User: The target is a type II toxin-antitoxin system RelE/ParE family toxin from Capnocytophaga canimorsus.

Target sequence: MSRLVVWTRIAENELYNSLDYWMKHNKSSVYSNKVFSSVQANLKLLIKNPYLGSPFRYAGVRRFTIMKRFSLYYYFDDDYLYIVHFWDNSRDLENF

Starting nanobody, numbered sequentially: EVQLVESGGGLVQAGGSLRLSCVASGIISGYGIMAWYRQPPGNERDWVATILKRLIDYADSVKGRFTVSRDNAKNTLYLQMNSLEPEDTATYYCWDQRNKIWGQGTLVTVSS

Co-folded model of the target and the binder:
Amino acid sequence: MSRLVVWTRIAENELYNSLDYWMKHNKSSVYSNKVFSSVQANLKLLIKNPYLGSPFRYAGVRRFTIMKRFSLYYYFDDDYLYIVHFWDNSRDLENF
Amino acid sequence: EVQLVESGGGLVQAGGSLRLSCVASGIISGYGIMAWYRQPPGNERDWVATILKRLIDYADSVKGRFTVSRDNAKNTLYLQMNSLEPEDTATYYCWDQRNKIWGQGTLVTVSS
Repeated sequence: MSRLVVWTRIAENELYNSLDYWMKHNKSSVYSNKVFSSVQANLKLLIKNPYLGSPFRYAGVRRFTIMKRFSLYYYFDDDYLYIVHFWDNSRDLENF
Repeated sequence: EVQLVESGGGLVQAGGSLRLSCVASGIISGYGIMAWYRQPPGNERDWVATILKRLIDYADSVKGRFTVSRDNAKNTLYLQMNSLEPEDTATYYCWDQRNKIWGQGTLVTVSS
């Protein structure tokens, strides 16, 4: 059985808040639904091969970029892939 | 203590419909990301759908036939299954991705 995905409360909130921002900004859920589906599709790859992400700062934490804009931060063991942060890189530039 | 209890499974003929429920009991404070999985006889559990509030993603094999919905007042996650096929025969489980909790499962059998 492939690894199961587990979301921390923080990462889950970051995901929804980011996608909610884009739903409001675009006045449509189309883009946010596309992003949500892309996240799920890439998680299916990561549960099979968690080394696809790049090492990030802390031992064991990896970073994987989705659609060239969003980053998943995670670590893993044999049973689970733990999503600890979801980051919308484009919004950091907007909040200067 | 949080528990998930699936119900609504049963025997249905091909082309028919069923609605499954996943009721959370115990102390519940806002659902996180929830998923439906299914385990066909003699096989591994397969992903069916994932939901975060109103955002939903489906496995290709069920798109257009299955619909996930949620009633927060009742702490219930639903799976509406239409146009059922014999290949949909499986035990269906709900999965709480935040608390790492499986339900006990509900059996769906689709006859020819």

Model: All structures and binding outcomes here are computed predictions rather than measurements.

User: What does I33H do in the nanobody's CDR1?

Model: It comes out far behind the starting design in the prediction. Ile33 rests against the target's Trp7 and Glu12, with a backbone hydrogen bond to Glu12. With histidine, no reliable pose emerges, so a polar ring may fit poorly here. The start remains the reference, the best design so far.

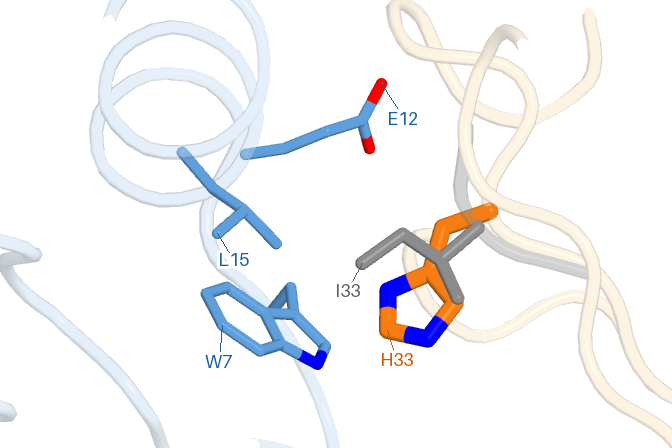
I33H overlaid on the earlier pose near target Trp7, Glu12 and Leu15, with the old side chain gray, the new one orange and target residues blue. Only one of the repeated predictions is pictured each time, with dashes for its possible hydrogen bonds; the text counts only contacts that most of the models share.

User: And R98D, in CDR3?

Model: This is predicted to weaken binding greatly, so Arg98 stays. The arginine forms a salt bridge with the target's Glu12, despite lying near the target's positive Arg9. Aspartate yields no dependable pose, plausibly because it turns attraction to Glu12 into repulsion.

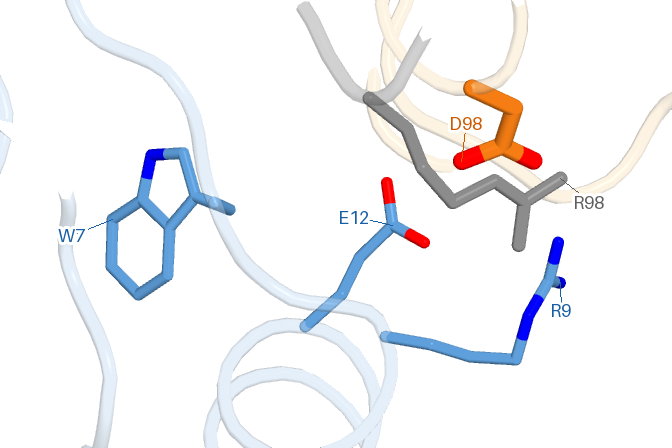
R98D beside target Trp7, Arg9 and Glu12.

User: What about its neighbour, Q97S?

Model: Q97S comes out ahead in the prediction and becomes the reference. Gln97 touches and hydrogen-bonds to the target's Trp7. Serine bonds to the backbone of both Val5 and Trp7, and the binder's Trp95 gains a bond to Val5's backbone. The shorter side chain may let CDR3 settle against this target strand.

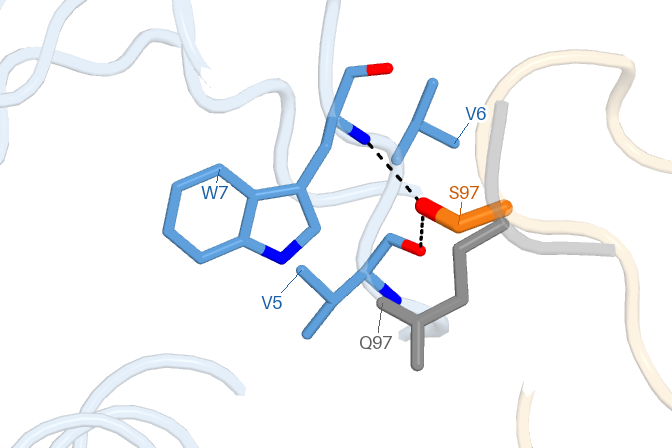
Q97S along target Val5, Val6 and Trp7.

User: How does W95V fare in the same loop?

Model: It falls far behind in the prediction and is dropped. Trp95 leans on the target's Leu4 and bonds to Val5, whereas valine makes no lasting contact. Both of Ser97's bonds to the strand also vanish, suggesting that the tryptophan helps position the loop.

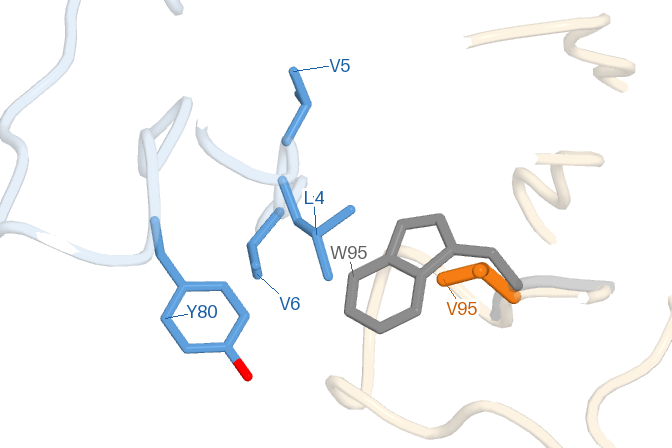
W95V near target Leu4, Val5 and Tyr80.

User: What if L52G and R54D in CDR2 are combined with W95L?

Model: Predicted binding is much weaker, and none is kept. The set removes Leu52, which touches the target's Leu15, Tyr16 and Phe36, along with Arg54's salt bridge to target Asp20 and Trp95's hold on the strand. No convincing pose remains, and the blame cannot be apportioned.

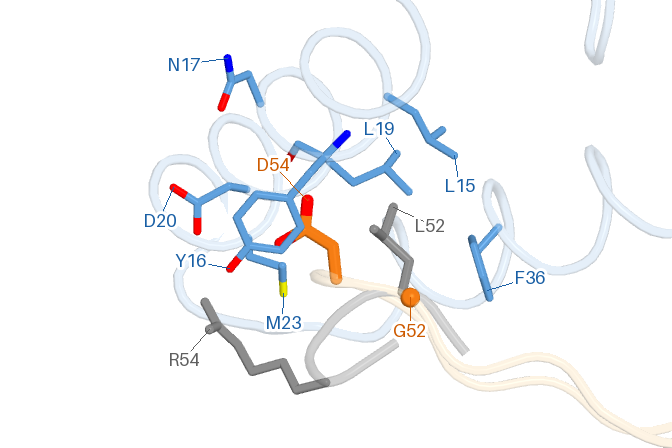
L52G and R54D overlaid on the earlier pose near target Leu15, Tyr16, Asp20 and Phe36.

User: And Y31G and I33V in CDR1, with K53R in CDR2?

Model: Together they are predicted to strengthen binding, and all three enter the reference. Position 31 has no stable contact either way, Val33 keeps isoleucine's contacts, and Arg53 lies against the target's Tyr16 as lysine does. The binder's Arg54 gains contact with Met23, and its Leu55 with Tyr16. No single substitution can be credited.

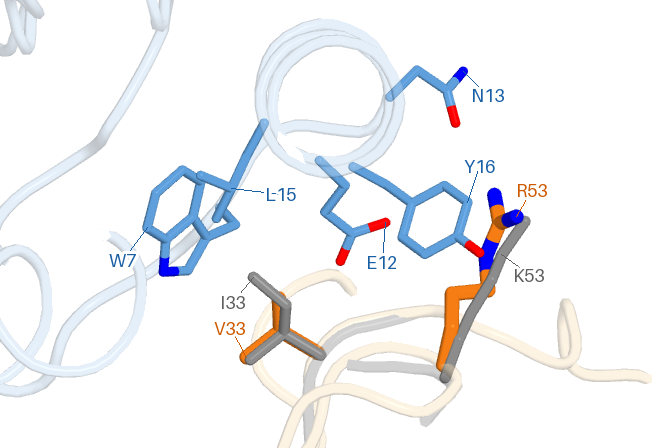
I33V and K53R near target Trp7, Glu12 and Tyr16.

User: What does L52I do?

Model: It comes out far behind in the prediction, so Leu52 stays. Isoleucine still touches the target's Leu15, Tyr16 and Phe36 and adds Glu12, while the binder's Leu55 loses Tyr16. These contacts hardly explain so large a drop; branching nearer the backbone may fit this helical surface badly.

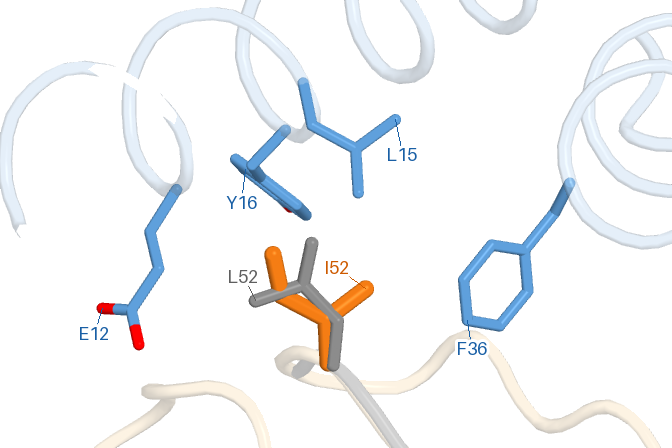
L52I among target Glu12, Leu15, Tyr16 and Phe36.

User: How about V33F?

Model: The prediction puts it far behind, and Val33 is retained. Phenylalanine keeps valine's contacts and also reaches the target's Leu15 and Phe36. However, the binder's Trp47 loses Gln40 and its Trp95 loses the bond to Val5, so the ring may push other parts of the nanobody out of place.

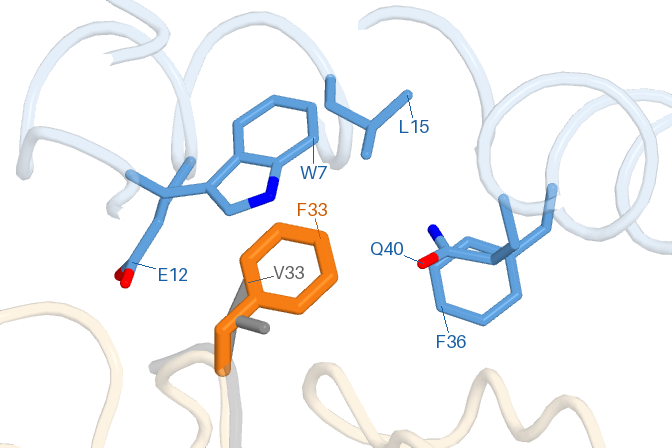
V33F near target Trp7, Glu12, Leu15 and Phe36.

User: And R53E?

Model: Binding is predicted to weaken sharply, so Arg53 stays. Glutamate still touches the target's Tyr16, while the binder's Leu55 trades Tyr16 for Ser32. The contacts give no clear cause, though negative charge may be unwelcome beside a helix carrying Glu12 and Asp20.

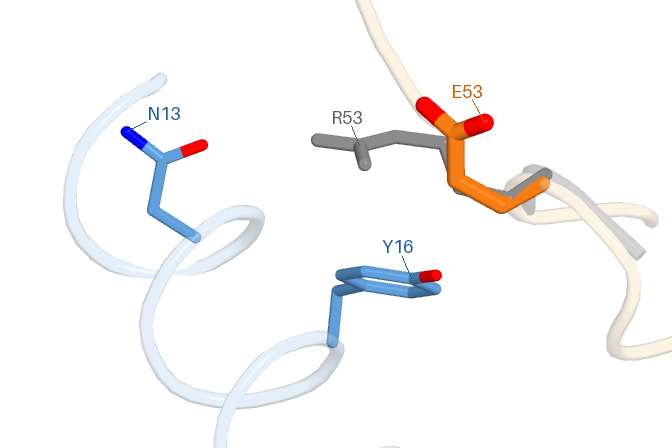
R53E beside target Asn13 and Tyr16.

User: What happens with R54K and D57F in CDR2, plus R98F?

Model: The set comes out about level in the prediction, leaving the reference unchanged. Lys54 loses arginine's salt bridge to the target's Asp20 and sits near the like-charged Lys24, while Phe98 gives up the bridge to Glu12. Phe57 trades aspartate's hydrogen bond to Ser37 for a largely nonpolar patch including Leu19, Met23 and Phe36. The binder's Glu44 also gains a bridge to target Lys48, so gains and losses may cancel.

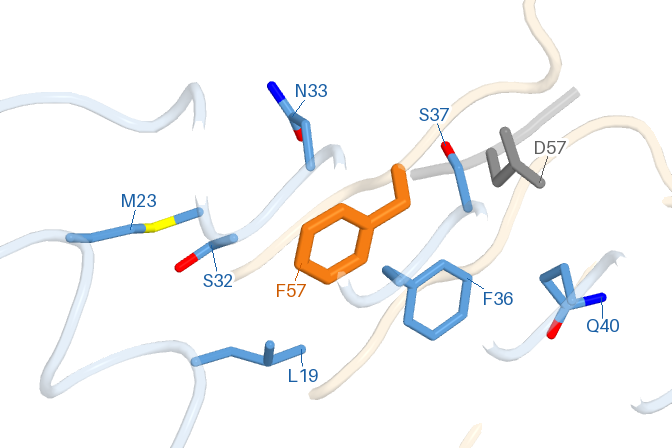
D57F near target Leu19, Met23, Phe36 and Ser37.

User: And S29E and G32L in CDR1, with K100M in CDR3?

Model: They come out behind in the prediction and are discarded. Glu29 forms a new salt bridge with the target's Arg9, Leu32 presses on Glu12 and Asn13 where glycine only grazes Glu12, and Met100 adds Tyr82 to lysine's contacts with Val6 and Tyr80. Meanwhile, the binder's Val33 loses its packing against Glu12, and its Arg54 the bridge to Asp20. Which substitution is responsible is unclear.

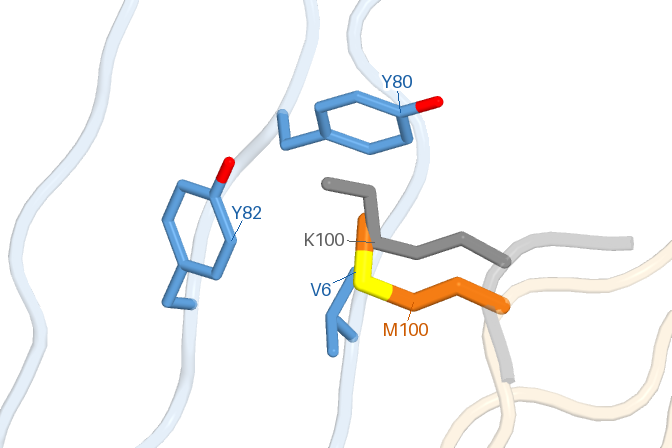
K100M beside target Val6, Tyr80 and Tyr82.

User: What does V33W do?

Model: It is predicted to weaken binding, though less than phenylalanine, and is not kept. Tryptophan extends valine's reach to the target's Leu15, Phe36 and Leu43, but the binder's Tyr37 loses Leu4 and its Asp57 loses Gln40. Rings here seem to disturb the surrounding fit, although not in proportion to their size.

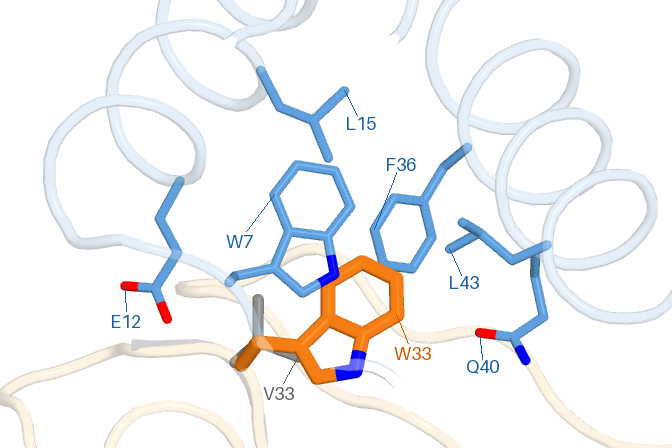
V33W near target Trp7, Leu15, Phe36 and Leu43.

User: How does L55F fare in CDR2?

Model: It comes out ahead in the prediction and joins the reference. Like leucine, phenylalanine touches the target's Tyr16, Leu19 and Phe36, but it swaps Met23 for Ser32. A flat ring probably suits this aromatic, hydrophobic patch, enough to outweigh the loss of Arg54's salt bridge to target Asp20.

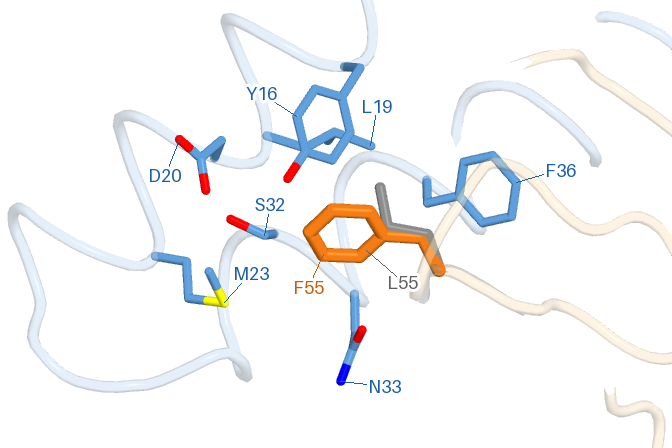
L55F among target Tyr16, Leu19, Ser32 and Phe36.

User: What about going back with V33I?

Model: Predicted binding is essentially unchanged, and Val33 stays. Both residues touch the target's Trp7 and Glu12 and make the same backbone bond, so either branched aliphatic side chain appears to serve.

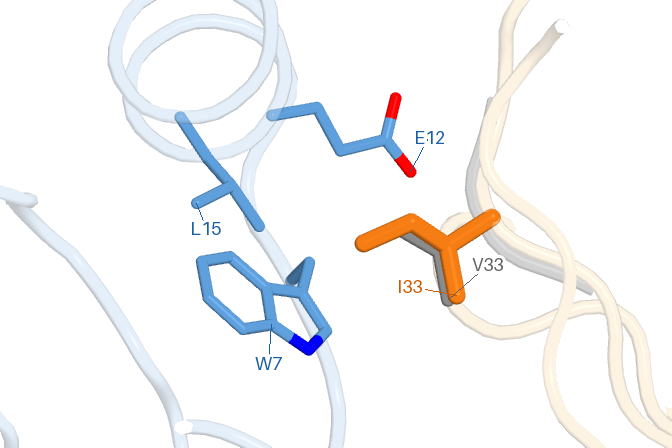
V33I near target Trp7, Glu12 and Leu15.

User: And T50Y and D57E in CDR2, with R98H?

Model: The prediction places this set behind, so the reference stands. Tyr50 keeps threonine's contact with the target's Gln40, and Glu57 keeps aspartate's contacts, including the Ser37 bond. His98 bonds to the backbone of target Trp7 but lacks the bridge to Glu12, and the binder's Trp95 loses Tyr80. Either loss could matter, but neither is isolated.

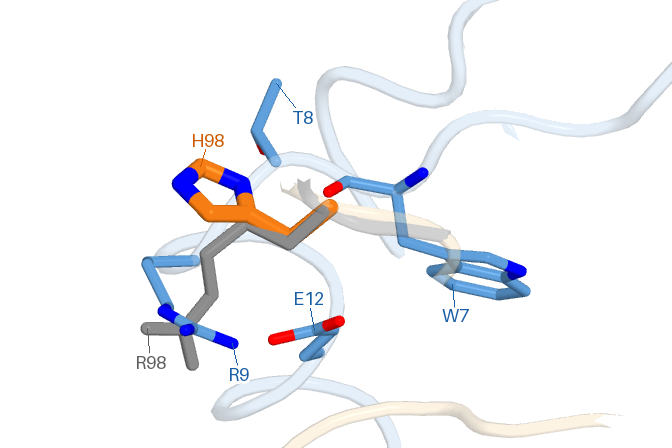
R98H near target Trp7, Thr8, Arg9 and Glu12.

User: What does W95I do?

Model: It is predicted to weaken binding, so Trp95 remains. Tryptophan covers the target's Leu4 and Tyr80 and bonds to Val5's backbone, while isoleucine only brushes Leu4. Like valine, it seems too short, and it has no ring NH to donate a hydrogen bond.

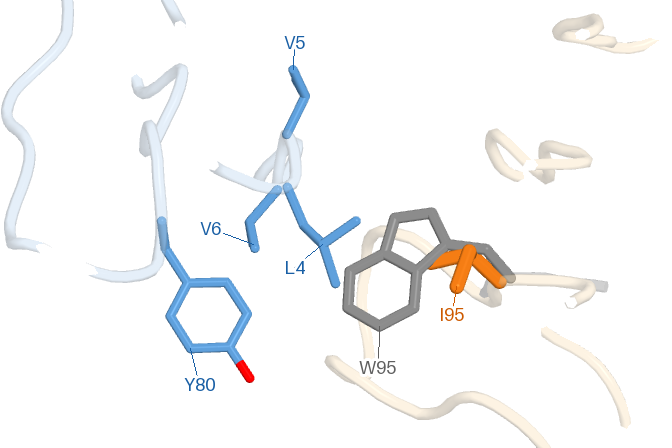
W95I near target Leu4, Val5 and Tyr80.

User: How about R98K?

Model: Lysine comes out behind in the prediction and is not adopted. It loses arginine's packing and salt bridge with the target's Glu12 and is left near the positive Arg9. Charge alone appears insufficient; arginine's reach and flat tip probably matter.

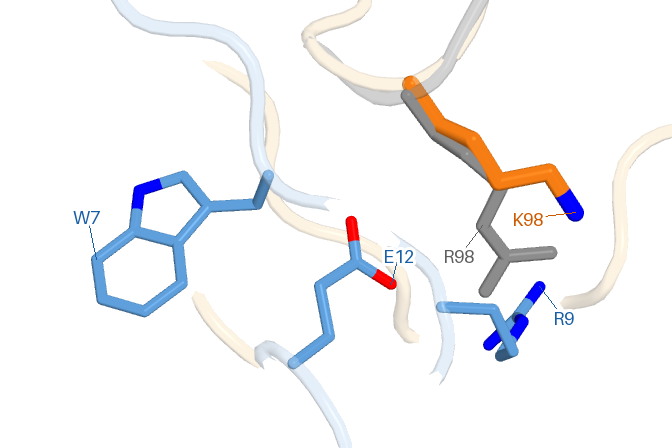
R98K beside target Trp7, Arg9 and Glu12.

User: And L52D?

Model: Predicted binding weakens greatly, and Leu52 is kept. Leucine nestles among the target's Leu15, Tyr16 and Phe36, whereas aspartate gives no trustworthy pose. Burying a charge in that hydrophobic patch is probably costly.

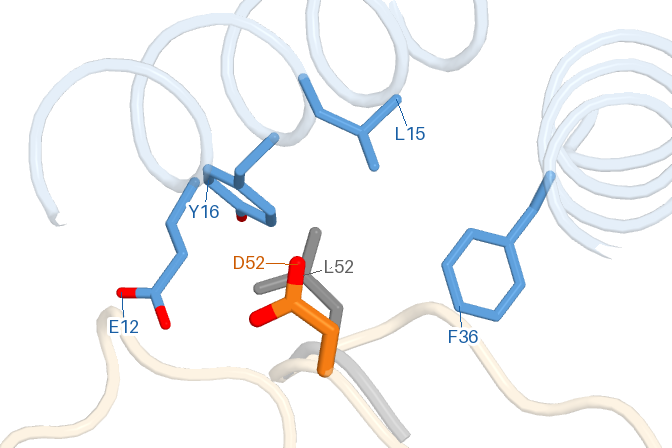
L52D overlaid on the earlier pose near target Leu15, Tyr16 and Phe36.

User: Which design is best overall?

Model: The one carrying Y31G, I33V, K53R, L55F and Q97S comes out far ahead of the start in the prediction, with a confidently modelled interface.

Final sequence: EVQLVESGGGLVQAGGSLRLSCVASGIISGGGVMAWYRQPPGNERDWVATILRRFIDYADSVKGRFTVSRDNAKNTLYLQMNSLEPEDTATYYCWDSRNKIWGQGTLVTVSS

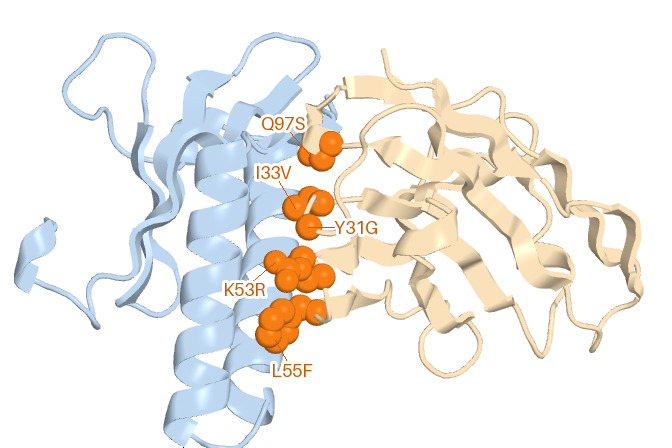
The final complex, with the target pale blue, the binder pale orange and side chains that differ from the start as orange spheres.

User: What does this target want from a binder?

Model: The predictions favor covering both its helices and the neighbouring strands. On the helices, they favor leucine at binder position 52 and phenylalanine at 55, against the hydrophobic patch of target Leu15, Tyr16, Leu19 and Phe36. Binder position 53 suits a long, positive side chain beside Tyr16, position 33 valine or isoleucine against Trp7 and Glu12, and position 98 an arginine bridging to Glu12.

On the strands, they favor tryptophan at binder position 95, over target Leu4 and Tyr80, and a small serine at 97, both hydrogen-bonded to the target's backbone. The binder's Asp57 and Lys100 add contacts with Ser37 and Val6 respectively, though neither is changed alone.

The predictions argue against acidic residues at binder positions 52, 53 and 98, rings at 33 and smaller aliphatic residues at 95. Even the conservative L52I and R98K fare poorly, and extra contacts at one position do not guarantee stronger predicted binding.